The target is a DUF6877 family protein from Companilactobacillus sp. 419-1.2, and the sequence shown may be a single domain of it. The site is mostly helical surface, with a contribution from a loop near the N-terminus.

Target sequence: MDDYFKPDTKSLMKKNPIEIFQEIYLKLPYWVATDIDNRMQDWIRMGGRANDRYMWAQIDYSKASLEMGGRKGEL

The binder is a nanobody (VHH) of 124 residues, numbered sequentially along the chain rather than by an antibody scheme.

Starting design: QVQLVESGGGLVQAGDSLRVSCAGSGFDISRVLMGWFRQAPGKEREFVASIRKDGSTEYADSVRGRFTISRDNAESMMYLQMNSLKPEDTAVYYCAAGFVLAGQVLSGSSFPYWGQGTQVTVSS

The two are predicted to dock like this:
């Protein structure tokens, strides 16, 4: 119940890439969001883990997209 | 510029039905996770229902069988049909939007966007 409404504030651990992506999904250009969604799903389905470097690379990609979109509005 | 605006709340008697609505703008509701939460006075906000982009639904046990979540993608509207209402259902109802990766369970991080809420009051 509390997990749906409030983040767990007692943990000192960072949010994992899936959690971060879910929070920013609606802010991303739709093609970027779709691309990352597919990449993350494929990685997990192949037995990859949420905290793998590949998953963090998708977060780096999303941040670059948000920064460029925020500056120019059309990238 | 995600915006969510609830409407349709009101005062009803126990046993009545009521439908609350959520208008979404600034995004395509067919591509996102949508949900309803509620908060009674003095209580924490609690999950009520959700609908994923593939149409699959989930309900809190306290409302299963009485409440139905639905959406109209063409009108950018989400609905919560509430039947057999009880005084315990009295709360502010919030619509929420977000995303969950396929195959993952819902969590607090799944719903970053919220409306302002609509009051539902069920008298005995």
């Amino acid at each position: 119940m509390d997990d749906y409404f409030k983040p767990d504030t007692k943990s000192l651990m960072k949010k994992n890439p899936i959690e971060i992506f879910q929070e920013i999904y609606l802010k991303l250009p739709y093609w970027v969001a779709t691309d990352i969604d597919n990449r993350m799903q494929d990685w997990i389905r192949m037995g990859g883990r949420a905290n793998d470097r590949y998953m963090w690379a998708q977060i780096d990609y999303s941040k670059a997209s948000l920064e460029m979109g925020g500056r120019k509005g059309e990238l | 510029q995600v915006q969510l605006v609830e409407s349709g709340g009101g005062l009803v008697q126990a046993g009545d039905s009521l439908r609350v609505s959520c208008a979404g703008s600034g995004f395509d509701i067919s591509r996102v996770l949508m949900g309803w939460f509620r908060q009674a006075p003095g209580k924490e906000r609690e999950f009520v229902a959700s609908i994923r982009k593939d149409g699959s639904t989930e309900y809190a046990d306290s409302v299963r069988g009485r409440f139905t979540i639905s959406r109209d993608n063409a009108e950018s509207m989400m609905y919560l049909q509430m039947n057999s209402l009880k005084p315990e259902d009295t709360a502010v109802y919030y619509c929420a939007a977000g995303f969950v990766l396929a195959g993952q369970v819902l969590s607090g991080s799944s719903f970053p966007y919220w409306g302002q809420g609509t009051q539902v009051t069920v008298s005995s």

Every structure and outcome here is computed, with none measured in an experiment. Each mutant is built from and compared with the reference, meaning the best design so far. Mutations are always in the binder. The first reference is the starting design, which has no reliable modelled placement on the target.

## Mutant 1

Problem: Tyr113 lies in CDR3 and has no dependable contacts. Is Tyr113Phe predicted to strengthen binding?

Solution: No, predicted binding gets weaker. The mutation removes only a hydroxyl, but neither design docks convincingly, so contacts cannot explain the result. The reference stays.

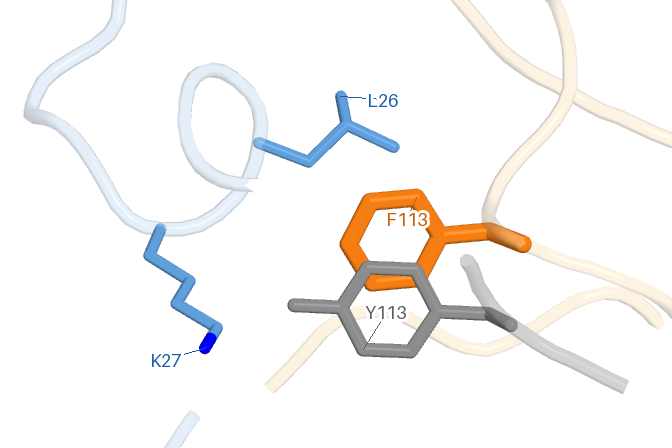
Tyr113Phe with target Leu26 and Lys27, showing the old side chain in gray, the new one in orange and target residues in blue. Each close-up shows one of several predicted models, with close polar atoms joined by dashes; the discussion ignores those that don't recur across predictions.

## Mutant 2

Problem: Arg31 in CDR1, like Tyr113, has no established partner. Say whether Arg31Leu + Tyr113Glu hurts or helps predicted binding.

Solution: It hurts, and the pair is dropped. A positive charge is removed and a negative one added, but the placement remains uncertain and neither mutation can be singled out.

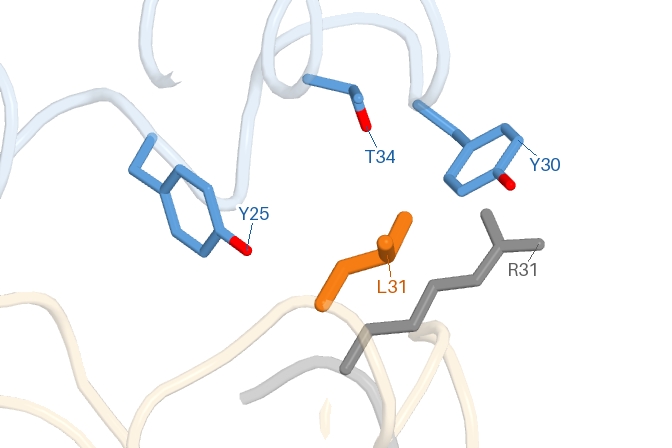
Arg31Leu with target Tyr25, Tyr30 and Thr34.

## Mutant 3

Problem: Val100 is in CDR3, with no contacts that can be trusted. What is the computed verdict on Val100Met?

Solution: Unfavorable, with weaker predicted binding. The longer, more flexible methionine does not settle the binder on the target, leaving no structural explanation. The starting design remains the reference.

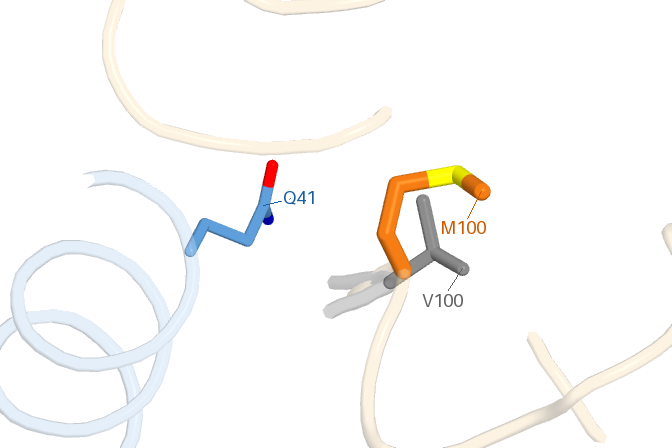
Val100Met with target Gln41, the two designs superimposed.

## Mutant 4

Problem: Phe99 and Val105, both in CDR3, have no defined partners. Is predicted binding up, down or flat after Phe99Tyr + Val105Glu?

Solution: Up, and this mutant becomes the reference. The binder now has a credible placement. Tyr99 rests against target Phe21, Gln22, Tyr25 and Asp37, hydrogen bonds to Asp37, and uses its backbone to bond to Gln22. Glu105 makes no consistent contact. The added hydroxyl plausibly fixes the ring in place by pairing with the target's carboxylate, although the two mutations are not tested separately.

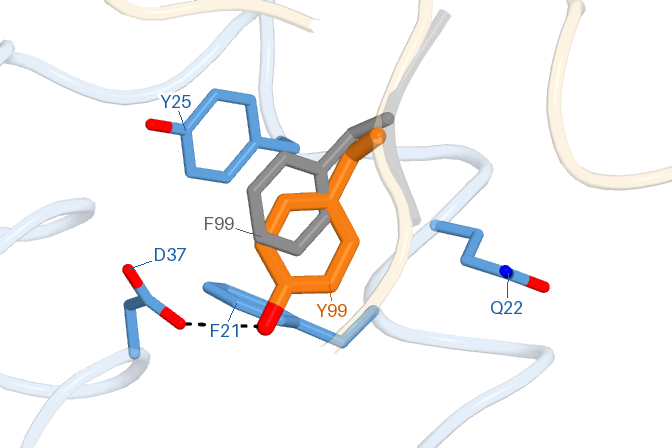
Phe99Tyr with target Phe21, Gln22, Tyr25 and Asp37.

## Mutant 5

Problem: Leu106 in CDR3 only grazes target Tyr4. Is the Leu106Asn variant predicted to be a stronger binder?

Solution: No, it is predicted to be much weaker, and it is discarded. The binder no longer docks reliably. Such a light contact hardly accounts for this, so leucine may instead support the shape of CDR3 in a way that polar asparagine cannot.

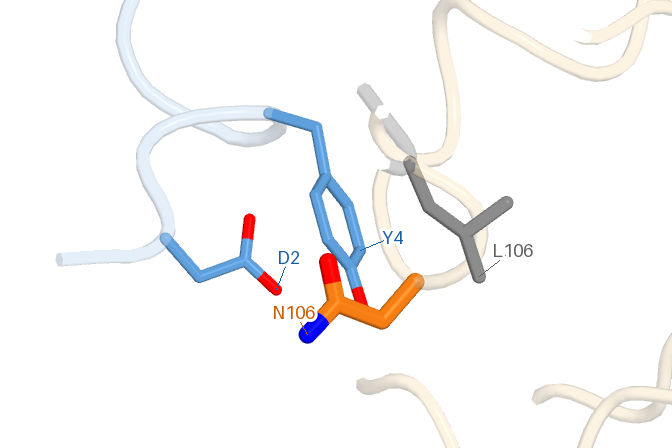
Leu106Asn with target Asp2 and Tyr4, the two designs superimposed.

## Mutant 6

Problem: Arg31 lies against target Tyr30 and hydrogen bonds to it, while its backbone bonds to target Tyr25. Does Arg31Leu strengthen modelled binding?

Solution: Yes, modelled binding strengthens, and Leu31 joins the reference. Leucine keeps the backbone bond and the packing on Tyr30. The hydrogen bond to Tyr30 goes, as does the contact of binder Phe37 with target Phe5. A compact hydrophobic side chain may suit this aromatic patch better than a long charged one. Mutant 2 carried the same mutation with a different partner and background, which shows how little a failed pair says about either member.

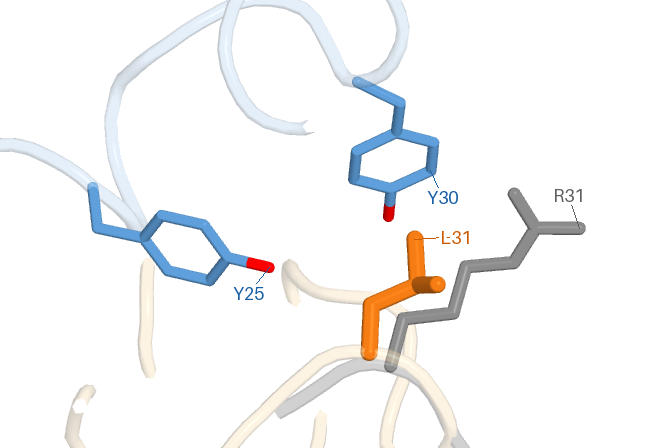
Arg31Leu with target Tyr25 and Tyr30.

## Mutant 7

Problem: Phe27 in CDR1 leans on target Leu26, and Tyr99 engages target Phe21, Gln22, Tyr25 and Asp37. Say whether Phe27Trp + Tyr99Ile hurts or helps predicted binding.

Solution: It hurts badly, so the reference stands. No dependable placement survives. Isoleucine lacks tyrosine's ring and hydroxyl, and tryptophan adds bulk, but this pair alone cannot apportion the damage.

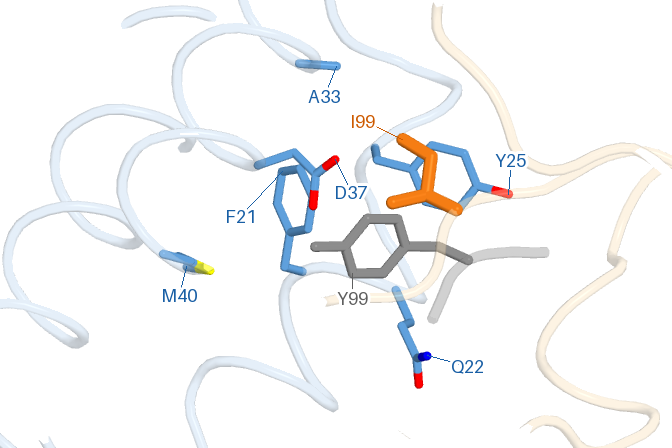
Tyr99Ile with target Phe21, Gln22, Tyr25, Ala33, Asp37 and Met40.

## Mutant 8

Problem: Gln104 in CDR3 brushes target Ile44. What is the computed verdict on Gln104Phe?

Solution: Unfavorable, with weaker predicted binding, and it is not kept. Phe104 does nestle against target Ile18 and Ile44. However, binder Leu101 loses Ile44, and the backbone bond from binder Tyr99 to target Gln22 disappears. The ring seems to gain its contacts by displacing more useful ones along the loop.

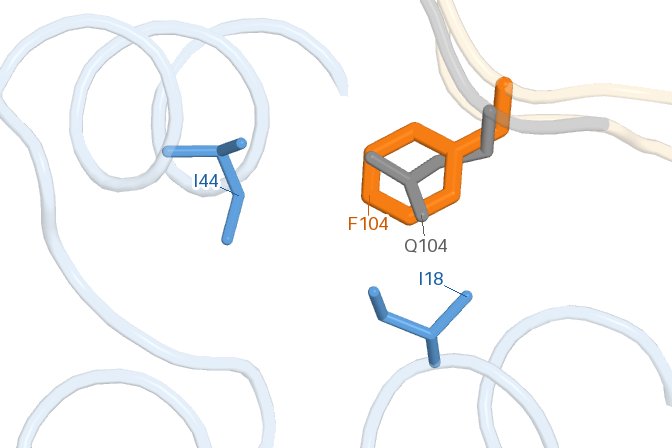
Gln104Phe with target Ile18 and Ile44.

## Mutant 9

Problem: Tyr99 sits among target Phe21, Gln22, Tyr25 and Asp37, with hydrogen bonds to Gln22 and Asp37. Is predicted binding up, down or flat after Tyr99Ile alone?

Solution: Sharply down, with no trustworthy docking, so Tyr99 stays. This mutation is enough by itself to cause a loss like that of mutant 7. Hydrophobic character is apparently insufficient here, since branched isoleucine offers neither a flat aromatic face nor a donor for Asp37.

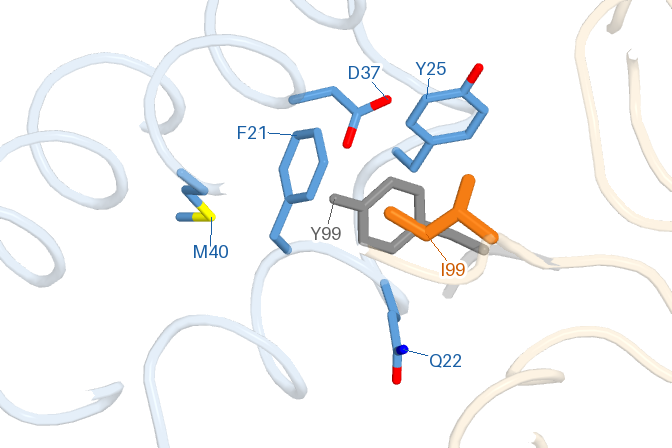
Tyr99Ile with target Phe21, Gln22, Tyr25, Asp37 and Met40.

## Mutant 10

Problem: Leu31 packs against target Tyr30 and bonds through its backbone to target Tyr25. Pro112 in CDR3 just reaches target Gln22. Is the Leu31Asp + Pro112Thr variant predicted to be a stronger binder?

Solution: No, it is predicted to be far weaker and is set aside. Asp31 keeps the backbone bond but loses Tyr30, while Thr112 only skims target Gln22 and Glu23. A short carboxylate is probably a poor partner for the aromatic patch, and removing proline may loosen CDR3. Either or both could be responsible.

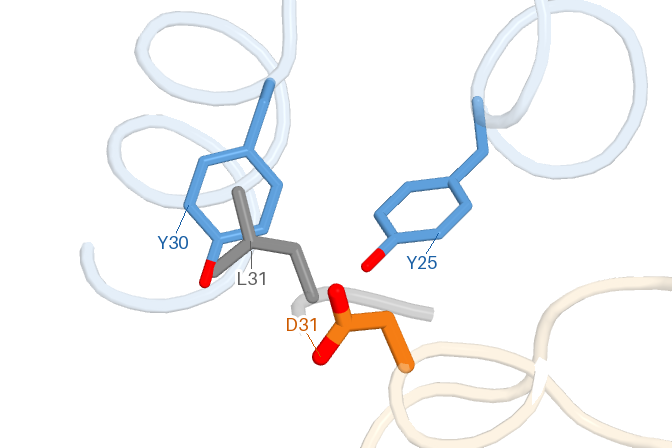
Leu31Asp with target Tyr25 and Tyr30.

## Mutant 11

Problem: Ser109 in CDR3 hydrogen bonds to target Gln22, which Tyr99 also contacts along with target Phe21, Tyr25 and Asp37. Does Tyr99Ile + Ser109Asn strengthen modelled binding?

Solution: No, modelled binding gets much weaker, and the reference is unchanged. The binder's position becomes uncertain, as it does with Tyr99Ile alone. Asparagine provides no rescue, and its own effect cannot be read.

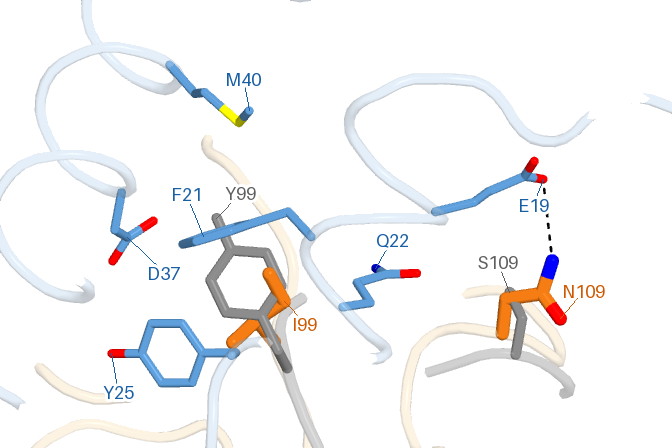
Tyr99Ile + Ser109Asn with target Glu19, Phe21, Gln22, Tyr25, Asp37 and Met40.

## Mutant 12

Problem: Val32 in CDR1 presses against target Tyr25 and Leu26. Say whether Val32Ala hurts or helps predicted binding.

Solution: It helps, and Ala32 is carried forward. Alanine makes only faint contact with Leu26, but binder Tyr113 gains a hydrogen bond to the backbone of target Glu23. Trimming the side chain may let the binder settle more comfortably against the helix, so less contact at one position can benefit the whole interface.

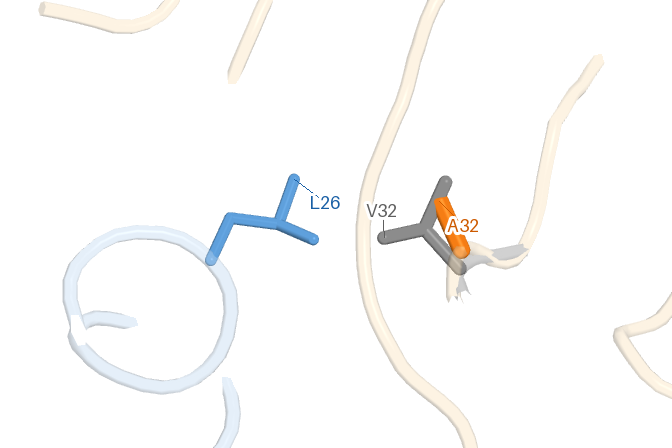
Val32Ala with target Leu26, the two designs superimposed.

## Mutant 13

Problem: Tyr99 still contacts target Phe21, Gln22 and Tyr25 and hydrogen bonds to target Asp37. What is the computed verdict on Tyr99Asp?

Solution: Very unfavorable, with much weaker predicted binding and no credible placement. Tyr99 is retained. Aspartate removes the ring and would bring a negative charge near Asp37. Since uncharged isoleucine also fails, the loss of tyrosine's shape and hydroxyl is the likelier common cause.

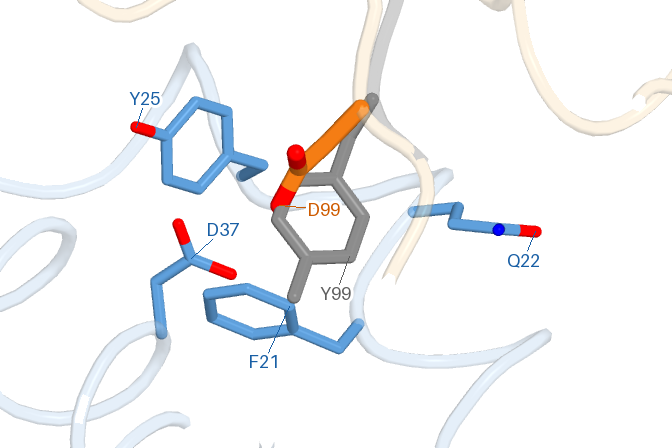
Tyr99Asp with target Phe21, Gln22, Tyr25 and Asp37.

## Mutant 14

Problem: Phe27 rests on target Leu26. Is predicted binding up, down or flat after Phe27Tyr?

Solution: Down, so Phe27 stays. Tyr27 still meets Leu26, and the binder even gains packing from Leu31 to target Tyr25 and from Ala32 to Leu26. These contacts do not explain the decline. One possibility is that the hydroxyl sits poorly in nonpolar surroundings.

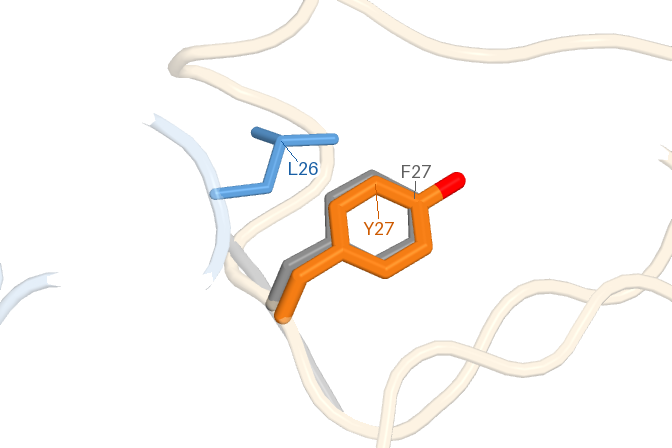
Phe27Tyr with target Leu26.

## Mutant 15

Problem: Lys53 in CDR2 forms a salt bridge with target Asp37, and Ser109 hydrogen bonds to target Gln22. Is the Lys53Asn + Ser109Val variant predicted to be a stronger binder?

Solution: No, it is predicted to be far weaker, and neither mutation is kept. Reliable docking is lost. Asparagine has no charge for the salt bridge and valine has no hydroxyl for the hydrogen bond. Both losses may matter, but their shares are unknown.

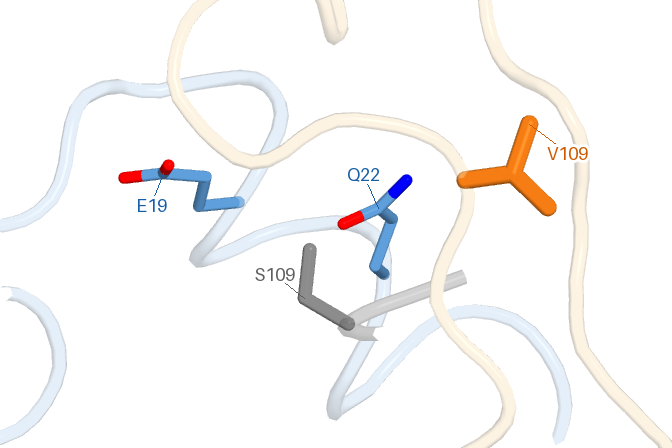
Ser109Val with target Glu19 and Gln22, the two designs superimposed.

## Mutant 16

Problem: Gly98 in CDR3 lightly touches target Tyr25 and Leu26, next to Tyr99 with its target partners Phe21, Gln22, Tyr25 and Asp37. Does Gly98Tyr + Tyr99Thr strengthen modelled binding?

Solution: No, modelled binding falls steeply, and the reference holds. The mutant finds no convincing position, so a tyrosine one residue earlier does not substitute for Tyr99. Threonine's hydroxyl probably cannot reach Asp37, and a ring replacing glycine may crowd the helix, though neither effect is isolated.

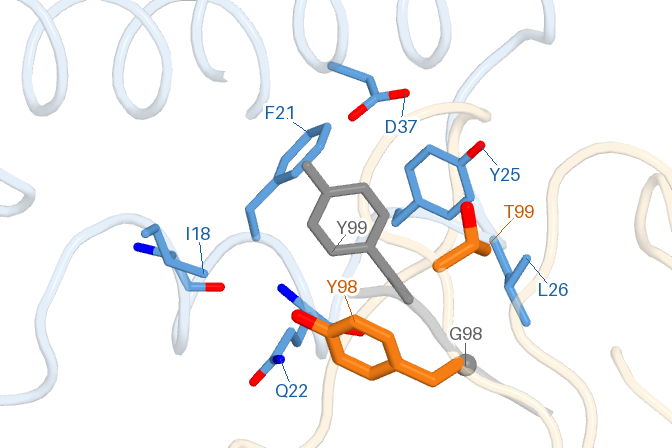
Gly98Tyr + Tyr99Thr with target Ile18, Phe21, Gln22, Tyr25, Leu26 and Asp37, the two designs superimposed.

## Mutant 17

Problem: Tyr113 lies on target Leu26 and bonds to the backbone of target Glu23, while Tyr99 holds target Phe21, Gln22, Tyr25 and Asp37. Say whether Tyr99Met + Tyr113Trp hurts or helps predicted binding.

Solution: It hurts greatly, and the pair is rejected. Once more the placement becomes unreliable. Methionine has length but no ring or hydroxyl, which fits the earlier losses at position 99. Tryptophan's contribution cannot be separated.

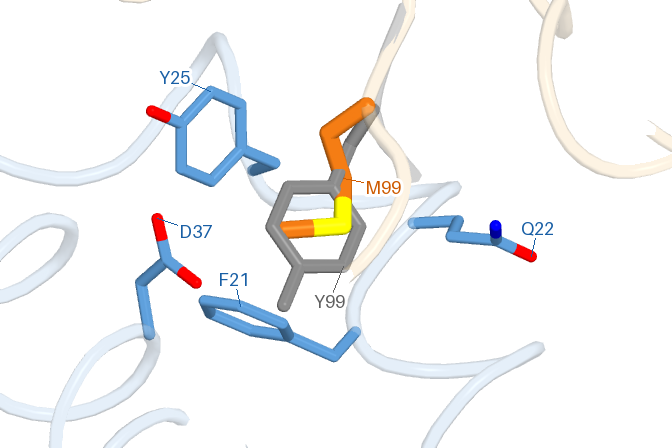
Tyr99Met with target Phe21, Gln22, Tyr25 and Asp37.

## Mutant 18

Problem: Asp28 in CDR1 grazes target Tyr30, and Tyr113 contacts target Leu26 and bonds to the backbone of target Glu23. What is the computed verdict on Asp28Thr + Tyr113Val?

Solution: Favorable, as predicted binding improves, and this mutant becomes the reference. Thr28 remains marginal at Tyr30. Val113 keeps Leu26 without the bond to Glu23, and binder Leu31 gains packing against target Thr34. That hydrogen bond is evidently dispensable in this setting. A smaller residue at 113 or the loss of charge at 28 may ease the fit, but the credit belongs to the pair.

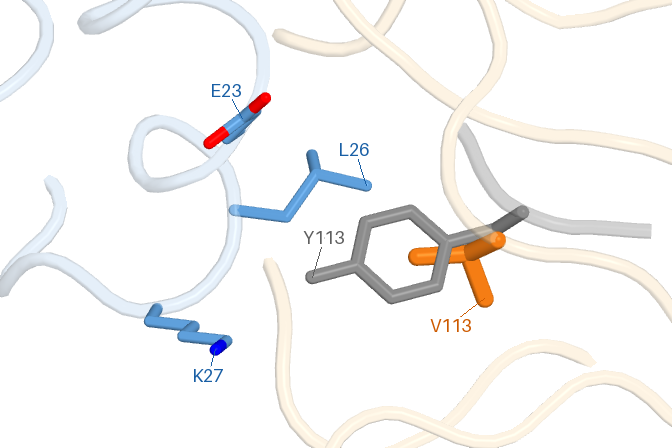
Tyr113Val with target Glu23, Leu26 and Lys27.

## The resulting design

Mutant 18 is the best design overall, carrying Asp28Thr + Arg31Leu + Val32Ala + Phe99Tyr + Val105Glu + Tyr113Val. It is predicted to bind far better than the starting design, and its interface is modelled with confidence.

Final design: QVQLVESGGGLVQAGDSLRVSCAGSGFTISLALMGWFRQAPGKEREFVASIRKDGSTEYADSVRGRFTISRDNAESMMYLQMNSLKPEDTAVYYCAAGYVLAGQELSGSSFPVWGQGTQVTVSS

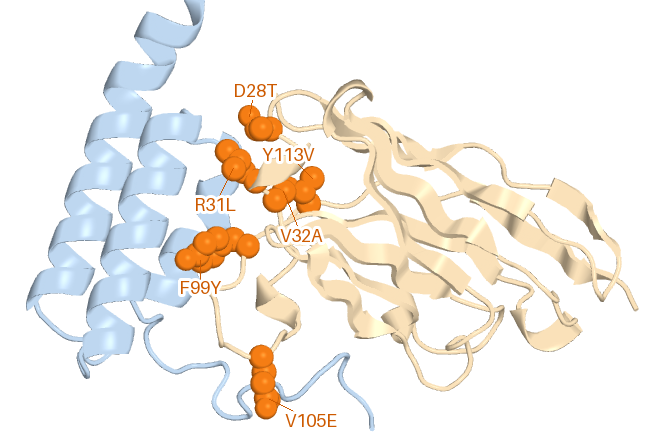
The whole final complex, with the target in pale blue, the binder in pale orange and side chains that differ from the start as orange spheres.

## What this target wants

Above all, the predictions favor tyrosine at binder position 99, with its ring among target Phe21, Gln22 and Tyr25 and a hydrogen bond to Asp37. Every mutant that replaces it loses reliable docking. Binder Lys53 supplies a positive charge for Asp37, and binder Ser109 a small hydrogen-bonding partner for Gln22, although the evidence for these two comes only from paired mutations.

Around this center, the models favor nonpolar side chains. Binder Val2, Phe27 and Val113 gather on target Leu26. Binder Leu31 covers target Tyr30 and Thr34 while its backbone bonds to Tyr25, and position 32 does better with small alanine than with valine. Binder Leu101 meets target Met40, Gln41 and Ile44, binder Ala102 adds to the contact with Gln41, and framework Phe37 lies against the target's loop residues Tyr4 and Phe5.

The predictions argue against giving up Tyr99, placing asparagine at 106, adding a hydroxyl to Phe27 or putting phenylalanine at 104. Charge at 31 and removing Lys53 and Ser109 together also look unfavorable. On this target, the models reward a close fit around Tyr99 more than added bulk or extra contacts.